Side-chain swaps in a minibinder against RlpA

The target is the bacterial endolytic peptidoglycan transglycosylase RlpA.

Target sequence: MHGRPGRRSGPKDRDNRAGSASYYANRFQGRKTASGRPYHKDAMTAAHRTLPLGTWVRVTSVRNNRSVVVQINDRGPYYGGRIIDLSRAAATELDMLHSGTARVRLEVLPEPQETGPAPDRSDLIVAFN

Starting binder sequence: SEEDERRVQFLLGRVQMRMYAVDDYDDLSERQLEIMIADLEEVIRLTEDPTVRDWAARHREDLVEALERKRRAR

Predicted structure:
Amino acid sequence: MHGRPGRRSGPKDRDNRAGSASYYANRFQGRKTASGRPYHKDAMTAAHRTLPLGTWVRVTSVRNNRSVVVQINDRGPYYGGRIIDLSRAAATELDMLHSGTARVRLEVLPEPQETGPAPDRSDLIVAFN
Amino acid sequence: SEEDERRVQFLLGRVQMRMYAVDDYDDLSERQLEIMIADLEEVIRLTEDPTVRDWAARHREDLVEALERKRRAR
Repeated sequence: MHGRPGRRSGPKDRDNRAGSASYYANRFQGRKTASGRPYHKDAMTAAHRTLPLGTWVRVTSVRNNRSVVVQINDRGPYYGGRIIDLSRAAATELDMLHSGTARVRLEVLPEPQETGPAPDRSDLIVAFN
Repeated sequence: SEEDERRVQFLLGRVQMRMYAVDDYDDLSERQLEIMIADLEEVIRLTEDPTVRDWAARHREDLVEALERKRRAR
């Protein structure tokens, strides 16, 4: 019952579903994040206004359909239609460093689980092309 | 209040626009730094969200350091 994920797909997901992503400037390297730990440009992390710290999110670029998985460890952004600020490494994976921003969709992923009887079998059975 | 929340969101947006415009705070003018610092001080006073207050305080400290560097260099 902790982390019941099904009910979290409501109105909050609409606010977090699509919007603009940007990424941290180099000056933030080593600066403390909301998690209390420093920002590292090479880590797969991101800032989000409201998702709990530690949440895993798949970020998909609308333009090129590339995806990356990041962990939320900071707060913000608070500017315009920006919904997420990515680490430099995550932005590199989306091929967005030259543009500075990208339109993205966010998918909150389930918490990592210890060994269970079966993972989502549809993901395991369906070969990804 | 709703008025305070709208003011906070406006000030945060204005500060972040300038933050995104440069790679280094030393590229901002002394006046731009002063405006951003004042904006963050107002956010700190108005916001009821401790996460926003902490964010504003951390970035204010960085901007103050940059302003001090600029004033010493002239």

Every structure and binding effect described here is a computed prediction, not a measurement.

Q: What does Q9F, in the binder's first helix, do to the starting design?

A: Predicted binding is reduced. Q9 hydrogen-bonds to target R49, which phenylalanine cannot do, and the variant has no reliable placement on the target. A large nonpolar ring may be a poor neighbour for that arginine. The starting design remains the baseline.

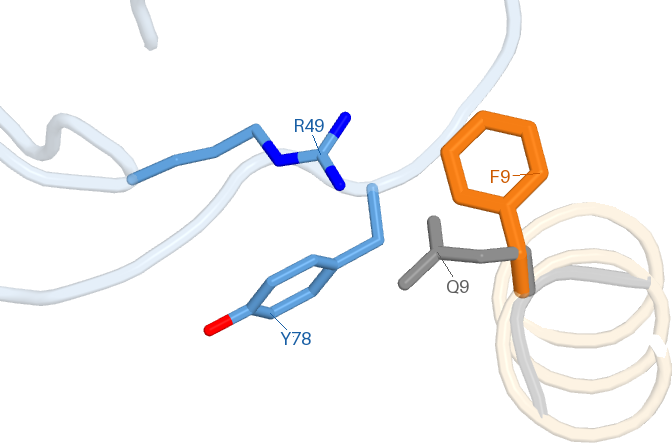
Q9F laid onto the earlier design's pose near target R49 and Y78, with the old side chain gray, the new one orange and target residues blue. In every panel, a dashed line is a polar contact in that particular model; the text counts only contacts that most of the models share.

Q: How does T51A, in the binder's third helix, fare?

A: It improves predicted binding and becomes the baseline. T51 only grazes target R75, whereas alanine rests against it, perhaps because a smaller side chain lets the helix settle closer. The gain comes although binder Q9 loses its bond to target R49, and binder Q16 loses its contact with target P77 and its bond to the target's Y79 backbone.

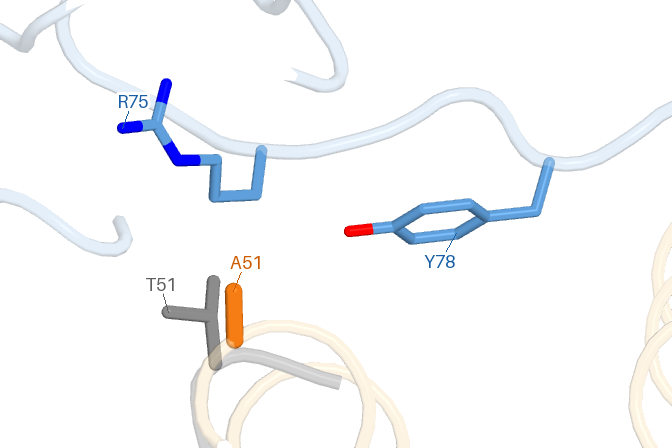
T51A with target R75 and Y78.

Q: What about A51V at the same binder position?

A: Predicted binding is sharply reduced. Alanine sits against target R75, but with valine no trustworthy complex emerges. Valine and threonine both branch close to the backbone and both do worse than alanine, suggesting that space is tight.

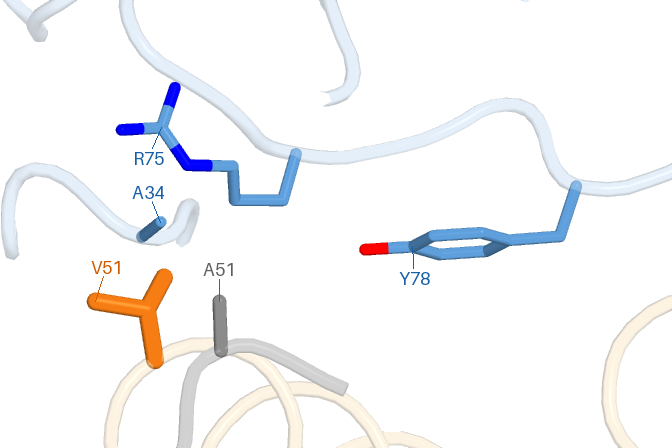
A51V with target A34, R75 and Y78.

Q: What follows from pairing D54F and W55E in the binder's third helix?

A: The pair greatly reduces predicted binding. In the baseline, D54 just brushes target A34 and W55 lies against target Y78; the variant's position is uncertain. Trading an aromatic surface for a charge is a plausible cost, but the effects of the swaps cannot be separated.

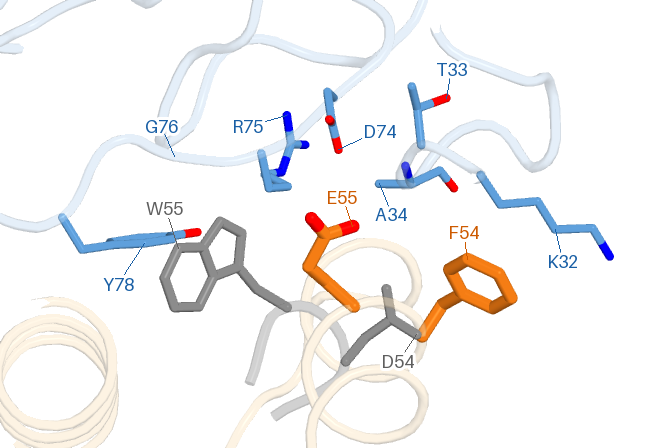
D54F and W55E with nearby target residues, including A34, R75 and Y78.

Q: How does the binder's first helix take L12F?

A: Predicted binding is much reduced. Leucine contacts target Y78, and the phenylalanine variant cannot be placed with confidence. Both side chains are hydrophobic, so the trouble may be the size and rigid shape of the ring.

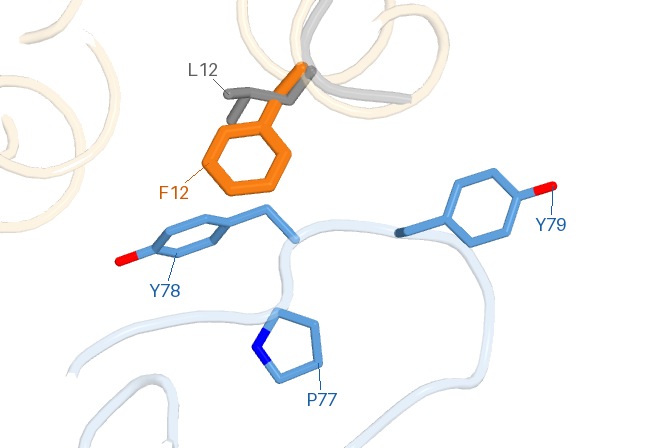
L12F laid onto the earlier design's pose, with target P77, Y78 and Y79.

Q: What if the binder carries L12N and V52K together?

A: There is a large reduction in predicted binding. L12 and V52 reach target Y78 from the first and third helices, giving its ring nonpolar surroundings. An amide and a charged amine probably spoil that setting, though the variant yields no dependable structure and neither swap is tested alone.

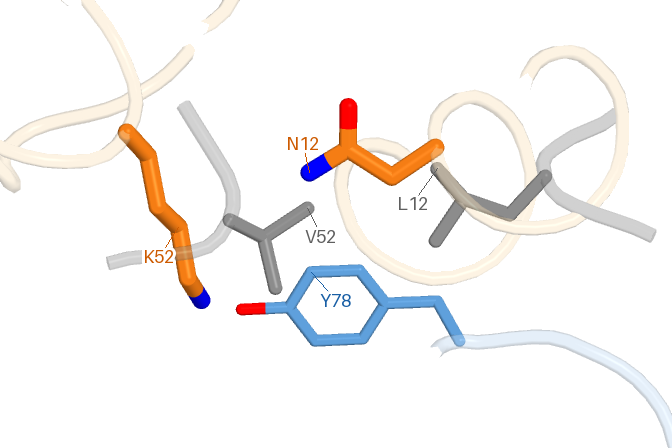
L12N and V52K with target Y78.

Q: What is the effect of D23N in the binder's loop?

A: Predicted binding is reduced. Either residue makes a backbone hydrogen bond to target R27, and binder R58 even gains contact with target K32, so the contacts do not explain the drop. Losing a negative charge near the arginine might matter.

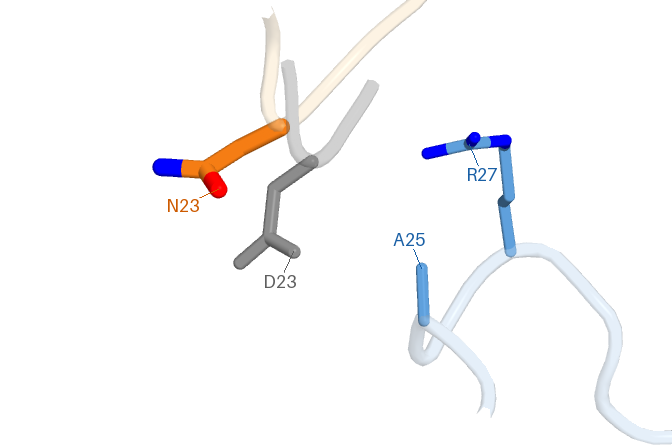
D23N with target A25 and R27.

Q: How do Q16E and Y20W, both in the binder's first helix, perform?

A: Together they reduce predicted binding. Q16 lies along target Y78 and Y79 and bonds to the Y78 backbone; glutamate bonds to both backbones but gives up the close packing. Y20 touches target Y79 and R82 and hydrogen-bonds to target D85, while tryptophan keeps only R82 of these and adds target S22. The lost contacts seem to outweigh the new ones, but either swap could be responsible.

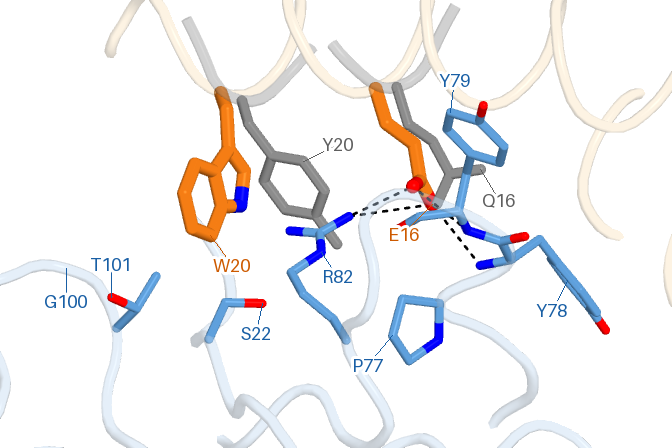
Q16E and Y20W with target residues including S22, Y78, Y79 and R82.

Q: What happens with binder swap W55S alone?

A: Predicted binding is strongly reduced, and no convincing bound arrangement is found. Serine is far too small to replace the tryptophan surface that meets target Y78. This single swap suggests that losing W55 could also have been enough to sink the earlier D54F and W55E pair.

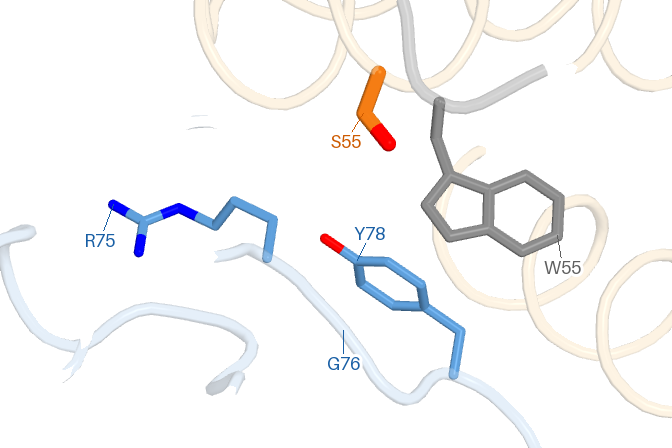
W55S with target R75, G76 and Y78.

Q: What comes of combining L12V in the binder's first helix with D23E in its loop?

A: Predicted binding is greatly reduced. The baseline has L12 against target Y78 and the D23 backbone bonded to target R27, but the variant's contacts are too uncertain to read. Both swaps preserve chemical class. Valine may be too short to reach the tyrosine, although the longer glutamate could also contribute.

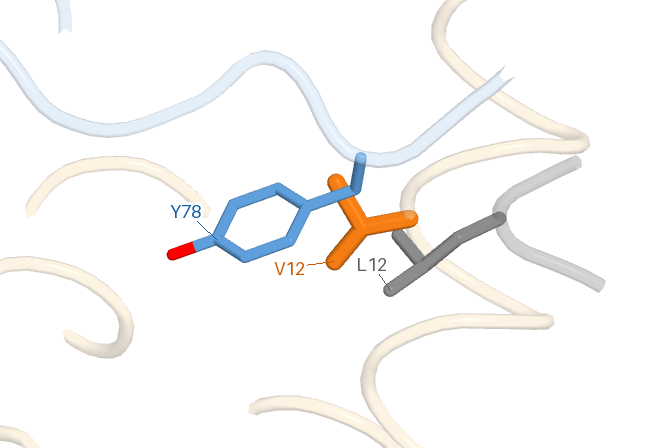
L12V with target Y78.

Q: What does E65R do in the binder's third helix?

A: It reduces predicted binding severely. E65 forms a salt bridge with target R31, and arginine would put like charges side by side. That repulsion is a likely reason why the variant lacks a well-defined place on the target.

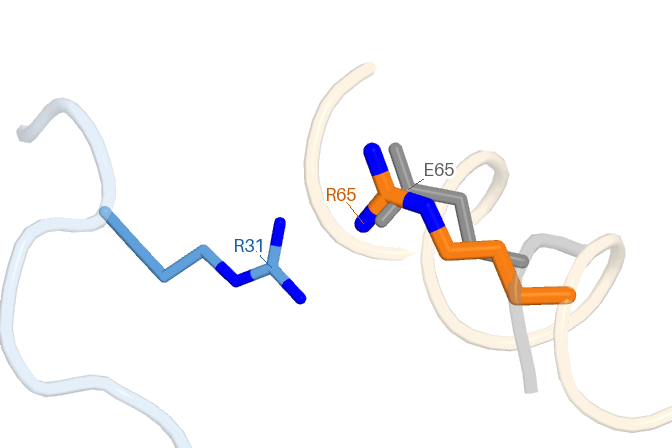
E65R with target R31.

Q: And Y20L, in the binder's first helix?

A: Predicted binding is reduced by a wide margin, with the docking left in doubt. Tyrosine offers a ring to target Y79 and R82 and a hydroxyl to target D85. Leucine has neither feature, so hydrophobic character alone appears insufficient here.

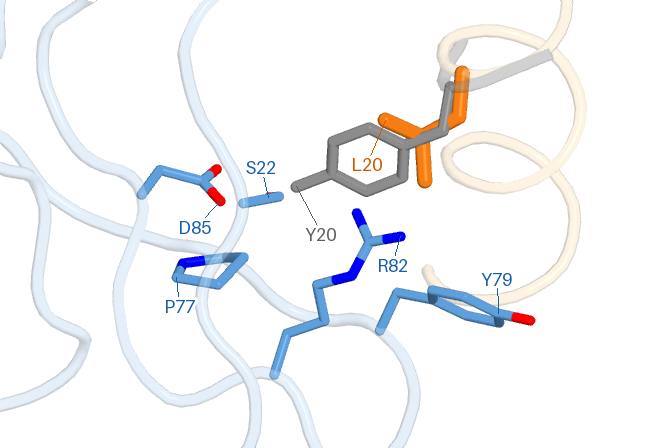
Y20L with target residues including Y79, R82 and D85.

Q: How does D62M, in the binder's third helix, compare with the baseline?

A: Predicted binding is greatly improved. Aspartate touches target R31 and forms a salt bridge with it. Methionine gives up the bridge but spreads across target R27, F28 and R31. Its flexible nonpolar chain probably suits the phenylalanine ring and the hydrocarbon stems of the arginines. The baseline now carries T51A and D62M.

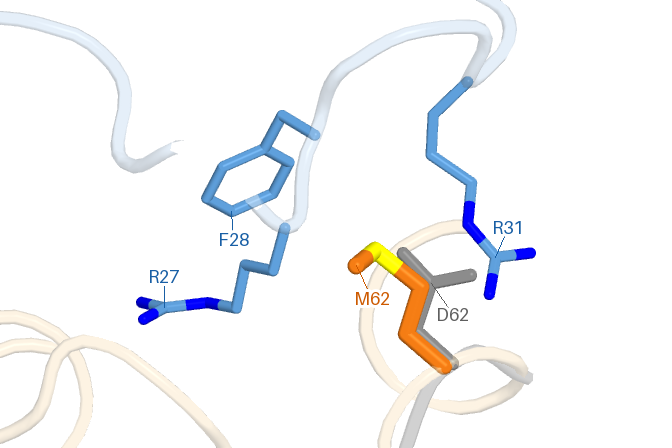
D62M with target R27, F28 and R31.

Q: What results from Y25F in the binder's loop plus D54N in its third helix?

A: This variant has much reduced predicted binding. Phenylalanine still leans on target R27 but lacks the hydrogen bond that Y25 makes to it. Binder position 54 only skims target A34 either way, though it loses its charge. The missing hydroxyl, the missing charge or both may be to blame.

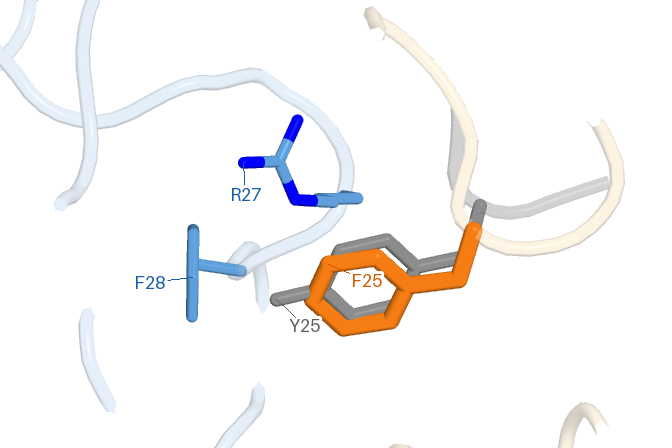
Y25F with target R27 and F28.

Q: What do Q9E and M19E do together in the binder's first helix?

A: They improve predicted binding, and both join the baseline. The contacts offer no clear reason: binder position 9 has no lasting partner before or after, position 19 keeps its backbone bond to target R27, and binder Y25 loses its hydrogen bond to that arginine. Added negative charge may complement this arginine-rich surface, but neither swap can take the credit alone.

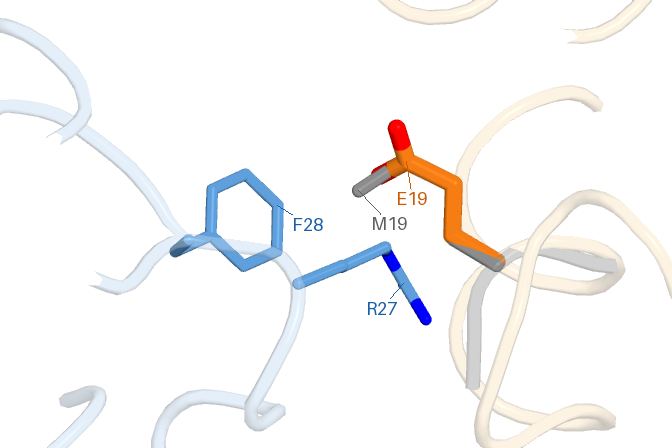
M19E with target R27 and F28.

Q: How does the binder respond to M62L in its third helix?

A: Predicted binding is sharply reduced. Leucine retains contact with target F28 and R31 but not R27, and a regained bond from binder Q16 to the target's Y79 backbone does not compensate. Since aspartate also misses R27, methionine's unbranched reach may be what sets it apart.

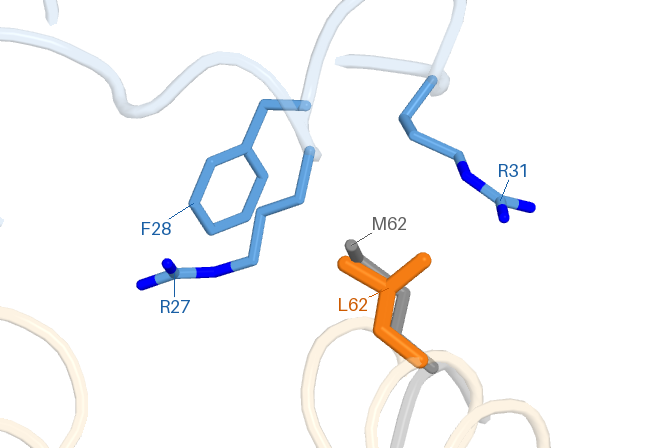
M62L with target R27, F28 and R31.

Q: What about H59I, one turn away in the same binder helix?

A: The swap reduces predicted binding. Histidine and isoleucine both meet target F28, and target R27 gains a salt bridge with binder E19 and a hydrogen bond with binder Y25. The contacts leave the result unexplained, though a flat ring may fit F28 better than a branched chain.

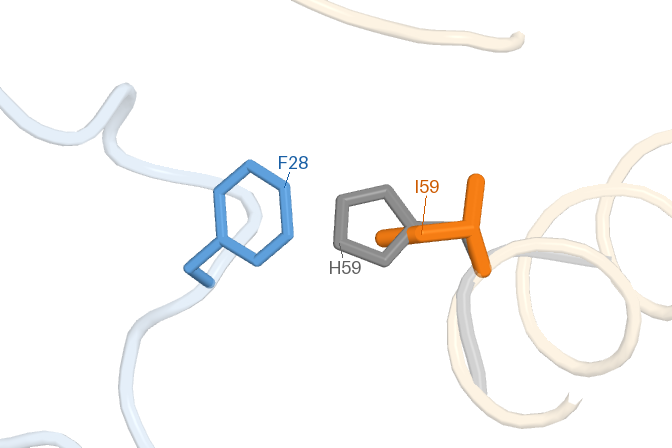
H59I with target F28.

The best design carries Q9E, M19E, T51A and D62M. Its predicted binding is greatly improved over the start, and its interface is modelled with confidence.

Final binder sequence: SEEDERRVEFLLGRVQMREYAVDDYDDLSERQLEIMIADLEEVIRLTEDPAVRDWAARHREMLVEALERKRRAR

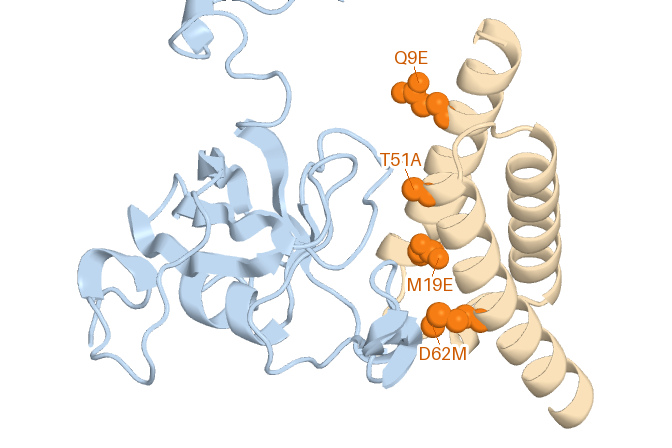
The whole final complex, with the target pale blue, the binder pale orange and side chains that differ from the start as orange spheres.

The predictions favor a binder that fits closely around target Y78 and Y79. Binder L12, V52 and W55 give Y78 nonpolar cover, M17 meets Y79, and Q16 lies along both. Binder position 20 does best as tyrosine, with a ring for target Y79 and R82 and a hydroxyl for target D85. Beside target R75, binder position 51 does best as a small alanine.

Around target R27, F28 and R31, the favored binder has a long, flexible methionine at 62, histidine at 59 and an acidic residue at 65. Its Y25 ring and its backbone at 19, 22 and 23 hold target R27. Binder R58, never swapped, forms a salt bridge with target D74. Glutamates at binder positions 9 and 19 are favored as a pair.

In the binder, the predictions argue against branched residues at 51, 59 or 62, a ring at 9 or 12, shrinking Y20 or W55, neutralizing D23 and reversing the charge at 65. Even swaps between similar residues deserve caution, since shape and reach appear to matter as much as chemical class.